# Sequence changes in a nanobody designed against a HicA toxin

The target is a bacterial addiction module toxin of the HicA family.

Target sequence: MSRLPRGLPAKKVVRALARAGFYVRRRRGGSHMILRRDQPYAQVVVPDHRSLDTGTLDNILEGAGLTIDQFLDLL

Starting nanobody, numbered sequentially rather than by an antibody scheme: QVQLQESGGGLVQPGGSLRLSCAASGSISSLRNVGWYRQPPGKQREWVATIRRNGNTHYADSVKGRFAISRDNAKNTVYLQMNDLKPEDTAVYYCNAISKYSSSWGQGTQVTVSS

Co-folded model of the target and the binder:
């Protein structure tokens, strides 16, 4: 069963990732944010949208090396 | 839920080599990340290396150029080749696997670098 929140705004995702050690490294084309964590190394792309679909969120969590529960605990 | 078993630790002299193995109870091809961590005596567990599902690898600065992480999907095993070992590498080494739903740790294997 999927427990991924539907429709999260990018800013909530970025805030949760920041609590996991990510920081915005740069923006690409004004529509995407590049987030990096140094240890353990990871880099993810977060579309700067008001609503993110669960497929996009799942890809972000995979790149960040986070389980769903780890992410939910950071929201 | 993947169960993990580390092996290959031991006593080695400075400059020596060891290969650690992390055997998984199931397929590793779908795991998001498999990583190696270590806990030196009296210190907190620290990240060493990661291999991602797409095969990309990453290393802590302290081990770059000396350690290599790899995997064999057919054997459901991830390896850590450790070369040019130093006393500072002495630690219990742990394997960690991240899936969509769970994080699993092995029990650890001791590496001791001493003359």
């Amino acid at each position: 069963m999927s427990r991924l929140p539907r429709g999260l705004p990018a800013k909530k995702v970025v805030r949760a990732l920041a609590r996991a050690g990510f920081y915005v490294r740069r923006r690409r084309g004004g529509s995407h944010m590049i987030l990096r964590r140094d240890q353990p190394y990871a880099q993810v792309v977060v579309p700067d949208h008001r609503s993110l679909d669960t497929g996009t969120l799942d890809n972000i969590l995979e790149g960040a090396g986070l389980t769903i529960d780890q992410f939910l605990d950071l929201l | 839920q993947v169960q993990l078993q580390e092996s290959g630790g031991g006593l080695v002299q400075p400059g020596g080599s060891l290969r650690l193995s992390c055997a998984a109870s199931g397929s590793i091809s779908s795991l998001r990340n498999v990583g190696w961590y270590r806990q030196p005596p009296g210190k907190q567990r620290e990240w060493v290396a990661t291999i991602r599902r797409n095969g990309n690898t990453h290393y802590a600065d302290s081990v770059k150029g000396r350690f290599a992480i790899s995997r064999d999907n057919a054997k459901n095993t991830v390896y850590l080749q450790m070369n040019d070992l130093k006393p500072e590498d002495t630690a219990v080494y742990y394997c960690n696997a991240i899936s969509k739903y769970s994080s699993s740790w092995g029990q650890g294997t001791q590496v001791t670098v001493s003359s």

All structures and outcomes here are computed predictions, with no binding measurements behind them.

## 1. I98→V and S99→R

With I98→V and S99→R in CDR3, the binder is predicted to hold the target far less firmly than the starting design, which remains the baseline. Binder I98 rests against target G65, and binder S99 only grazes target T67. The mutant has no reliable placement on the target. Valine may be too short to reach the glycine, or arginine too bulky beside this loop, but the pair does not separate these possibilities.

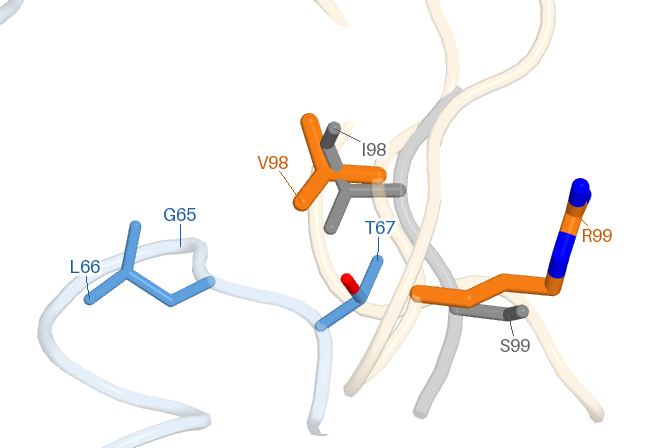
I98→V and S99→R overlaid on the baseline pose, with old side chains gray, new ones orange and target G65, L66 and T67 blue. Each close-up shows one of several predicted models, with close polar atoms joined by dashes; the text follows the consensus of the predictions, so the two can differ.

## 2. R32→Y

The predicted interface for R32→Y, in CDR1, is far worse than that of the baseline. Binder R32 forms a salt bridge with target D58, lies against target E62 and hydrogen-bonds to the backbone of target L66. With tyrosine, no clear binding mode emerges. A neutral ring cannot form the salt bridge and probably suits this acidic helix poorly.

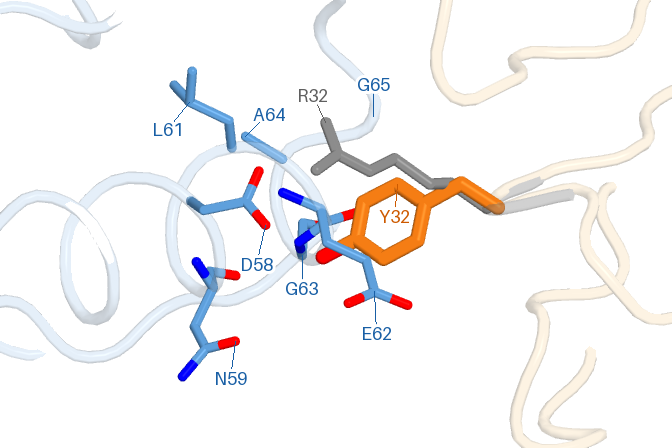
R32→Y overlaid on the baseline pose, near target D58, L61 and E62.

## 3. R32→W and N33→L

Given R32→W and N33→L in CDR1, binding is expected to be greatly diminished. Tryptophan removes the charge that pairs with target D58, while leucine replaces a polar side chain that brushes target E62 and G65. The mutant's position is uncertain. Losing the arginine is a plausible cause, as in mutant 2, although the leucine may contribute.

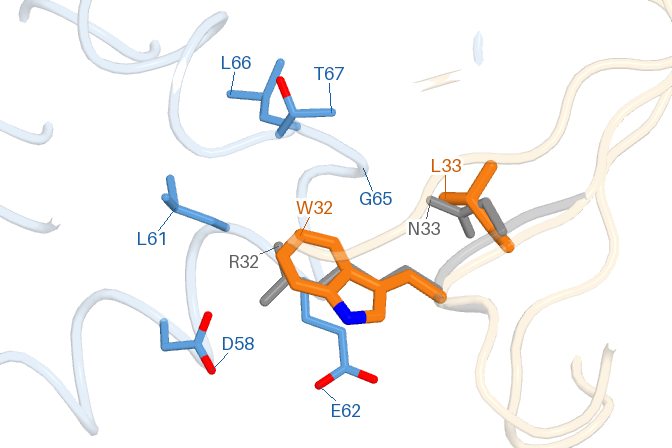
R32→W and N33→L overlaid on the baseline pose, near target D58, E62 and G65.

## 4. R53→Y

The CDR2 mutant R53→Y is predicted to bind much more weakly than the baseline. Binder R53 makes a salt bridge with target E62, and the tyrosine version yields no dependable complex. This suggests that the acidic helix needs a positive partner from CDR2 as well as from CDR1.

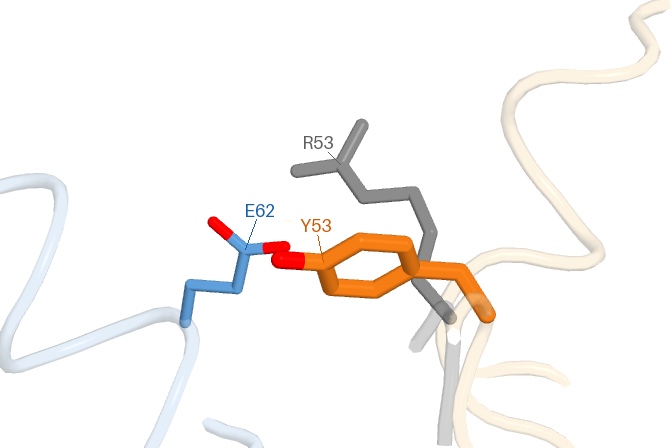
R53→Y overlaid on the baseline pose, beside target E62.

## 5. R32→K and H58→F

With R32→K in CDR1 and H58→F in CDR2, the modelled binder holds the target far less firmly. Lysine retains the charge facing target D58, and phenylalanine retains a ring where histidine meets target Y41. Although both changes look conservative, the mutant cannot be placed with confidence, and either could be responsible.

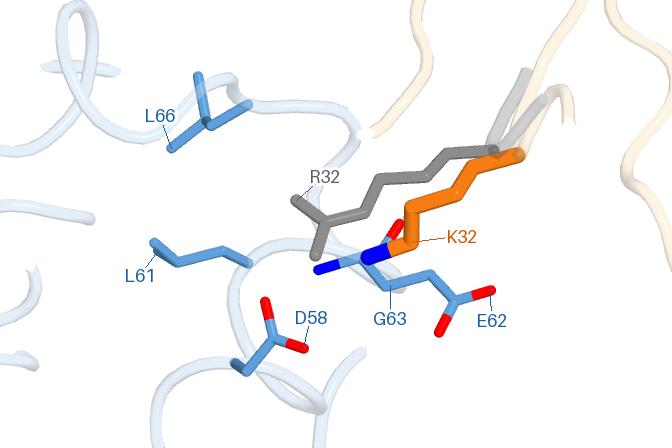
R32→K overlaid on the baseline pose, near target D58, E62, G63 and L66.

## 6. R32→K

For R32→K alone, the computed interface is far worse than that of the baseline. Again no settled pose appears, so this change is sufficient to account for mutant 5, and the effect of H58→F stays unknown. Charge alone seems inadequate. Arginine's broad guanidinium group can donate hydrogen bonds in several directions, and lysine may be unable to engage target D58 and the L66 backbone together.

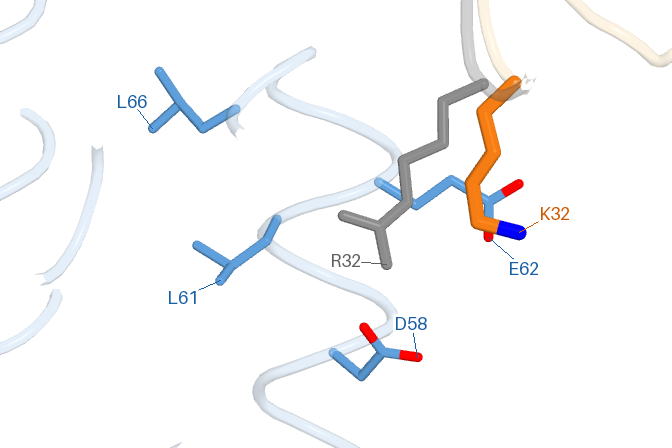
R32→K overlaid on the baseline pose, near target D58, L61, E62 and L66.

## 7. S103→R

Given S103→R in CDR3, the model expects diminished binding, although the drop is smaller than for the preceding mutants. Binder S103 makes only glancing contact with target T67 and Q70, and the mutant has no trustworthy pose. Such light contacts do not explain the loss; a long, charged side chain may simply fit poorly here.

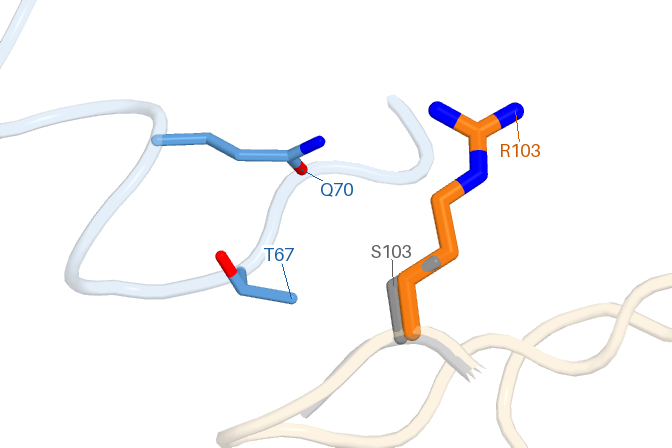
S103→R beside target T67 and Q70.

## 8. S99→N and K100→R

The CDR3 mutant carrying S99→N and K100→R is predicted to bind much more strongly and becomes the baseline. Binder N99 grazes target T67, as serine does. Binder R100 keeps lysine's salt bridge to target D58, along with its packing and backbone-to-backbone hydrogen bond with target I68, and adds packing against target M1.

Other contacts shift too. Binder R32 gains a salt bridge to target E62 and loses its hydrogen bond to target L66, while binder R52 gains a hydrogen bond to the backbone of target G63. Arginine's longer reach may help, but neither change is tested alone, so the gain belongs to the pair.

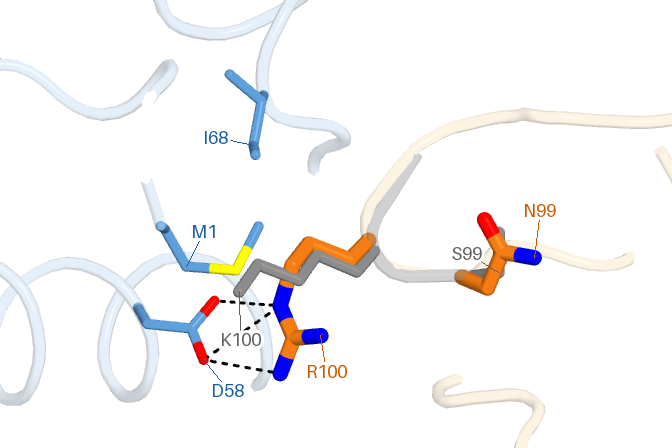
K100→R and S99→N with target M1, D58 and I68.

## 9. R52→Y and S103→N

With R52→Y in CDR2 and S103→N in CDR3, the binder's predicted hold is far weaker than that of the new baseline. Binder R52 hydrogen-bonds to the backbone of target Y41 and G63, whereas binder S103 skims target T67 and Q70. The mutant has no well-defined placement, and this comparison alone cannot assign the loss to either change.

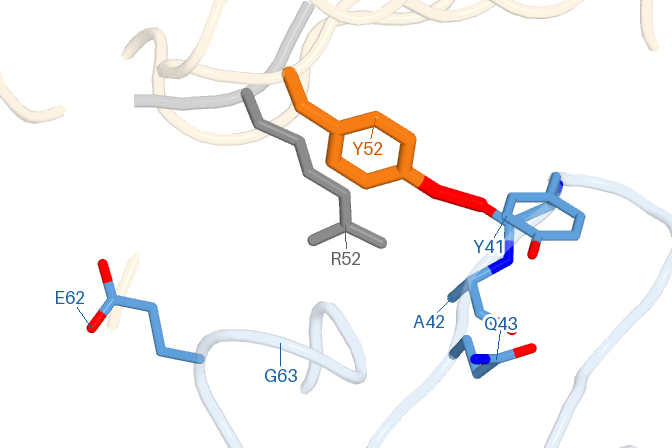
R52→Y near target Y41, E62 and G63.

## 10. R32→E and Y101→H

The modelled interface for R32→E in CDR1 with Y101→H in CDR3 is far worse than the baseline's. Glutamate puts a negative charge where arginine pairs with target D58 and E62, so repulsion is likely. Histidine also offers less surface than the tyrosine that lies against target M1 and I68. No reliable complex emerges, and the two effects remain unseparated.

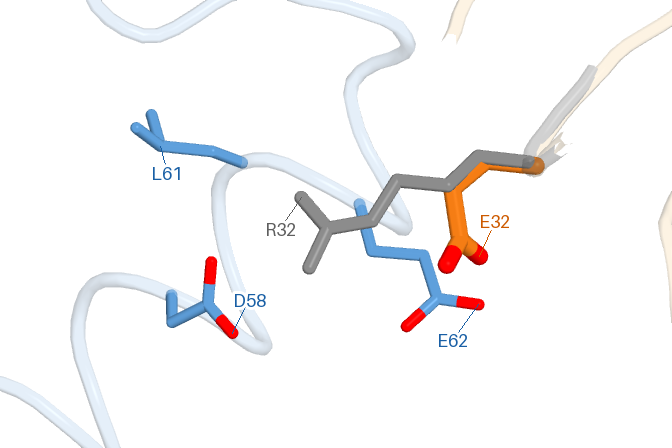
R32→E overlaid on the baseline pose, near target D58, L61 and E62.

## 11. N33→L and S103→N

Given N33→L in CDR1 and S103→N in CDR3, expected binding falls sharply. Both original residues make only marginal contact, binder N33 with target E62 and G65, and binder S103 with target T67 and Q70. The mutant nevertheless loses its defined pose, a result these contacts do not explain.

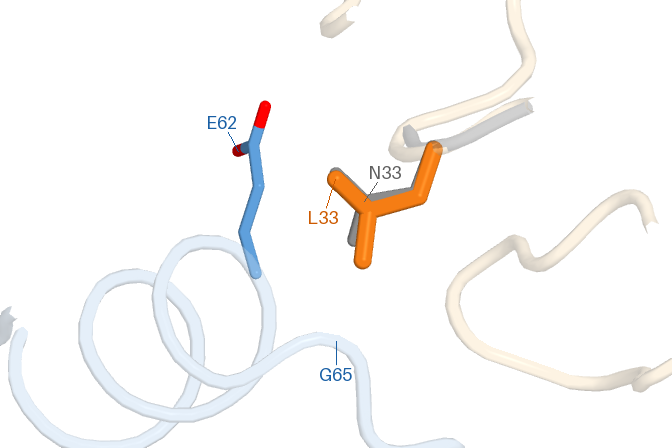
N33→L overlaid on the baseline pose, near target E62 and G65.

## 12. H58→Y and I98→T

The mutant with H58→Y in CDR2 and I98→T in CDR3 is computed to bind much more weakly than the baseline. Tyrosine enlarges the ring that meets target Y41, and threonine puts a smaller, more polar group against target G65. The binding mode becomes uncertain. Mutant 1 also shortens binder I98, which hints that its bulk matters, but both mutants carry a second change.

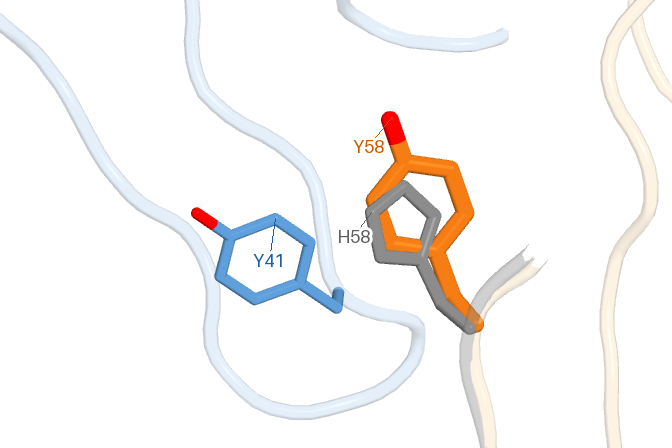
H58→Y overlaid on the baseline pose, beside target Y41.

## 13. N33→L

With N33→L alone, the binder is predicted to hold the target far less firmly. The asparagine only brushes target E62 and G65, yet leucine leaves the binder without a dependable placement. This change is therefore enough to account for mutant 11. The contacts give no clear reason why this baseline tolerates it so poorly.

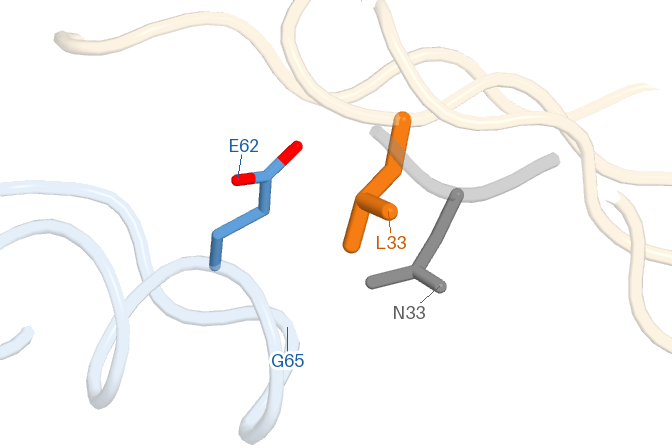
N33→L beside target E62 and G65.

## 14. R52→Y

The predicted interface for R52→Y alone is better than that of the baseline, and the change is carried forward. Tyrosine gives up arginine's hydrogen bond to the backbone of target Y41, but it still bonds to the backbone of target G63 and now also packs against that residue. Glycine has no side chain, so its exposed backbone may suit a flat ring.

Mutant 9 differs from this one only by S103→N, which points to that change as the source of its loss, at least alongside binder Y52.

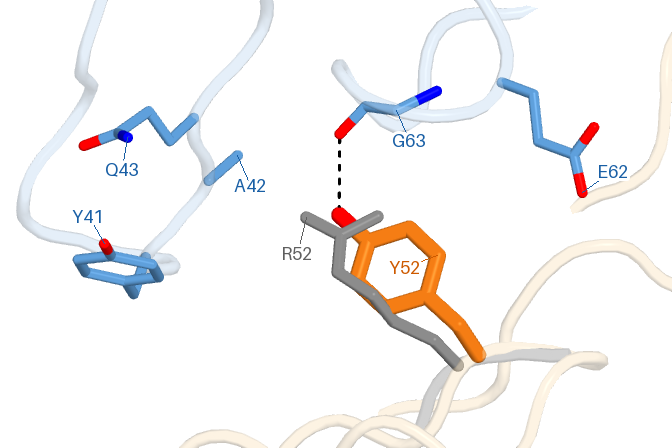
R52→Y with target Y41, A42, Q43, E62 and G63.

## 15. N33→L and N99→T

Given N33→L in CDR1 and N99→T in CDR3, the model expects improved binding, and this mutant becomes the baseline. Binder L33 still only grazes target E62 and G65, as binder T99 does target T67, so the contacts do not explain the gain.

The same leucine is strongly unfavorable in mutant 13. Its effect appears to depend on binder Y52, T99 or both, so a change rejected in one background can be acceptable in another.

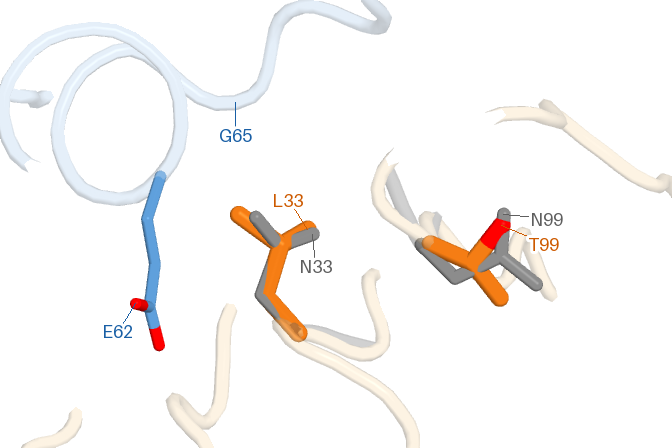
N33→L and N99→T with target E62 and G65.

## 16. R100→L

The CDR3 mutant R100→L is predicted to bind much more weakly than the baseline. Binder R100 forms a salt bridge with target D58, and meets target I68 through packing and a backbone hydrogen bond. Leucine could in principle preserve both interactions with the isoleucine, yet no secure pose results. The missing charge is the likely cause.

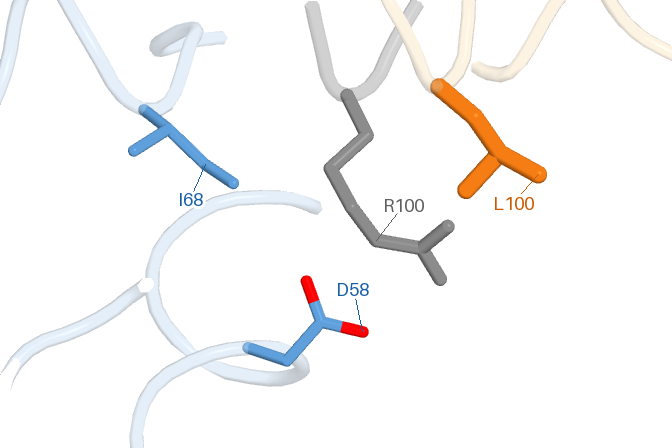
R100→L overlaid on the baseline pose, near target D58 and I68.

## 17. R100→Y

With R100→Y, the binder's modelled hold on the target is far weaker, and the baseline stands. Tyrosine offers a broad surface for target I68 and a hydroxyl group, but cannot form a salt bridge with target D58. Its placement is as uncertain as that of the leucine mutant, supporting a need for positive charge here.

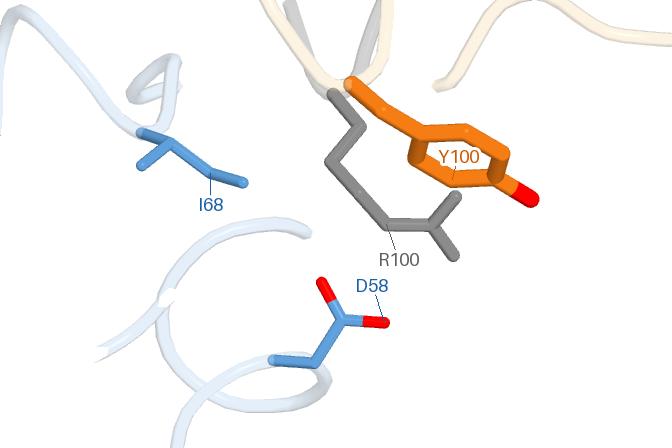
R100→Y overlaid on the baseline pose, near target D58 and I68.

## Final design and target preferences

The best design is mutant 15, which differs from the start by N33→L, R52→Y, S99→T and K100→R. Its interface is modelled with confidence, and its predicted binding is far better than that of the starting design.

Final sequence: QVQLQESGGGLVQPGGSLRLSCAASGSISSLRLVGWYRQPPGKQREWVATIYRNGNTHYADSVKGRFAISRDNAKNTVYLQMNDLKPEDTAVYYCNAITRYSSSWGQGTQVTVSS

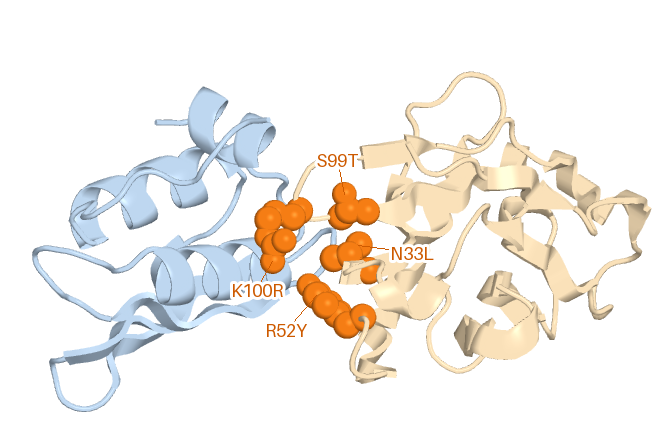
The final complex, with the target pale blue, the binder pale orange and side chains that differ from the start as orange spheres.

The predictions favor a binder that meets the acidic helix with arginines: binder R32 pairs with target D58 and E62, binder R53 with target E62, and binder R100 with target D58. Lysine is a poor substitute at binder position 32, although it makes the salt bridge at position 100.

Around these charges, the favored design uses aromatic and hydrophobic packing. Tyrosine is preferred to arginine at binder position 52, against target G63. Binder I98 covers target G65, binder Y101 meets target M1 and I68, and binder H58 rests on target Y41. Binder framework residue W47 lies against target Q39, P40 and Y41. None of these last four binder positions is changed alone, so their exact requirements remain open.

The predictions argue against neutral replacements for the three arginines, an acid at binder position 32, and enlarging binder S103 to arginine or asparagine. They caution more tentatively against shortening binder I98, and they support binder L33 only in the company of Y52 and T99.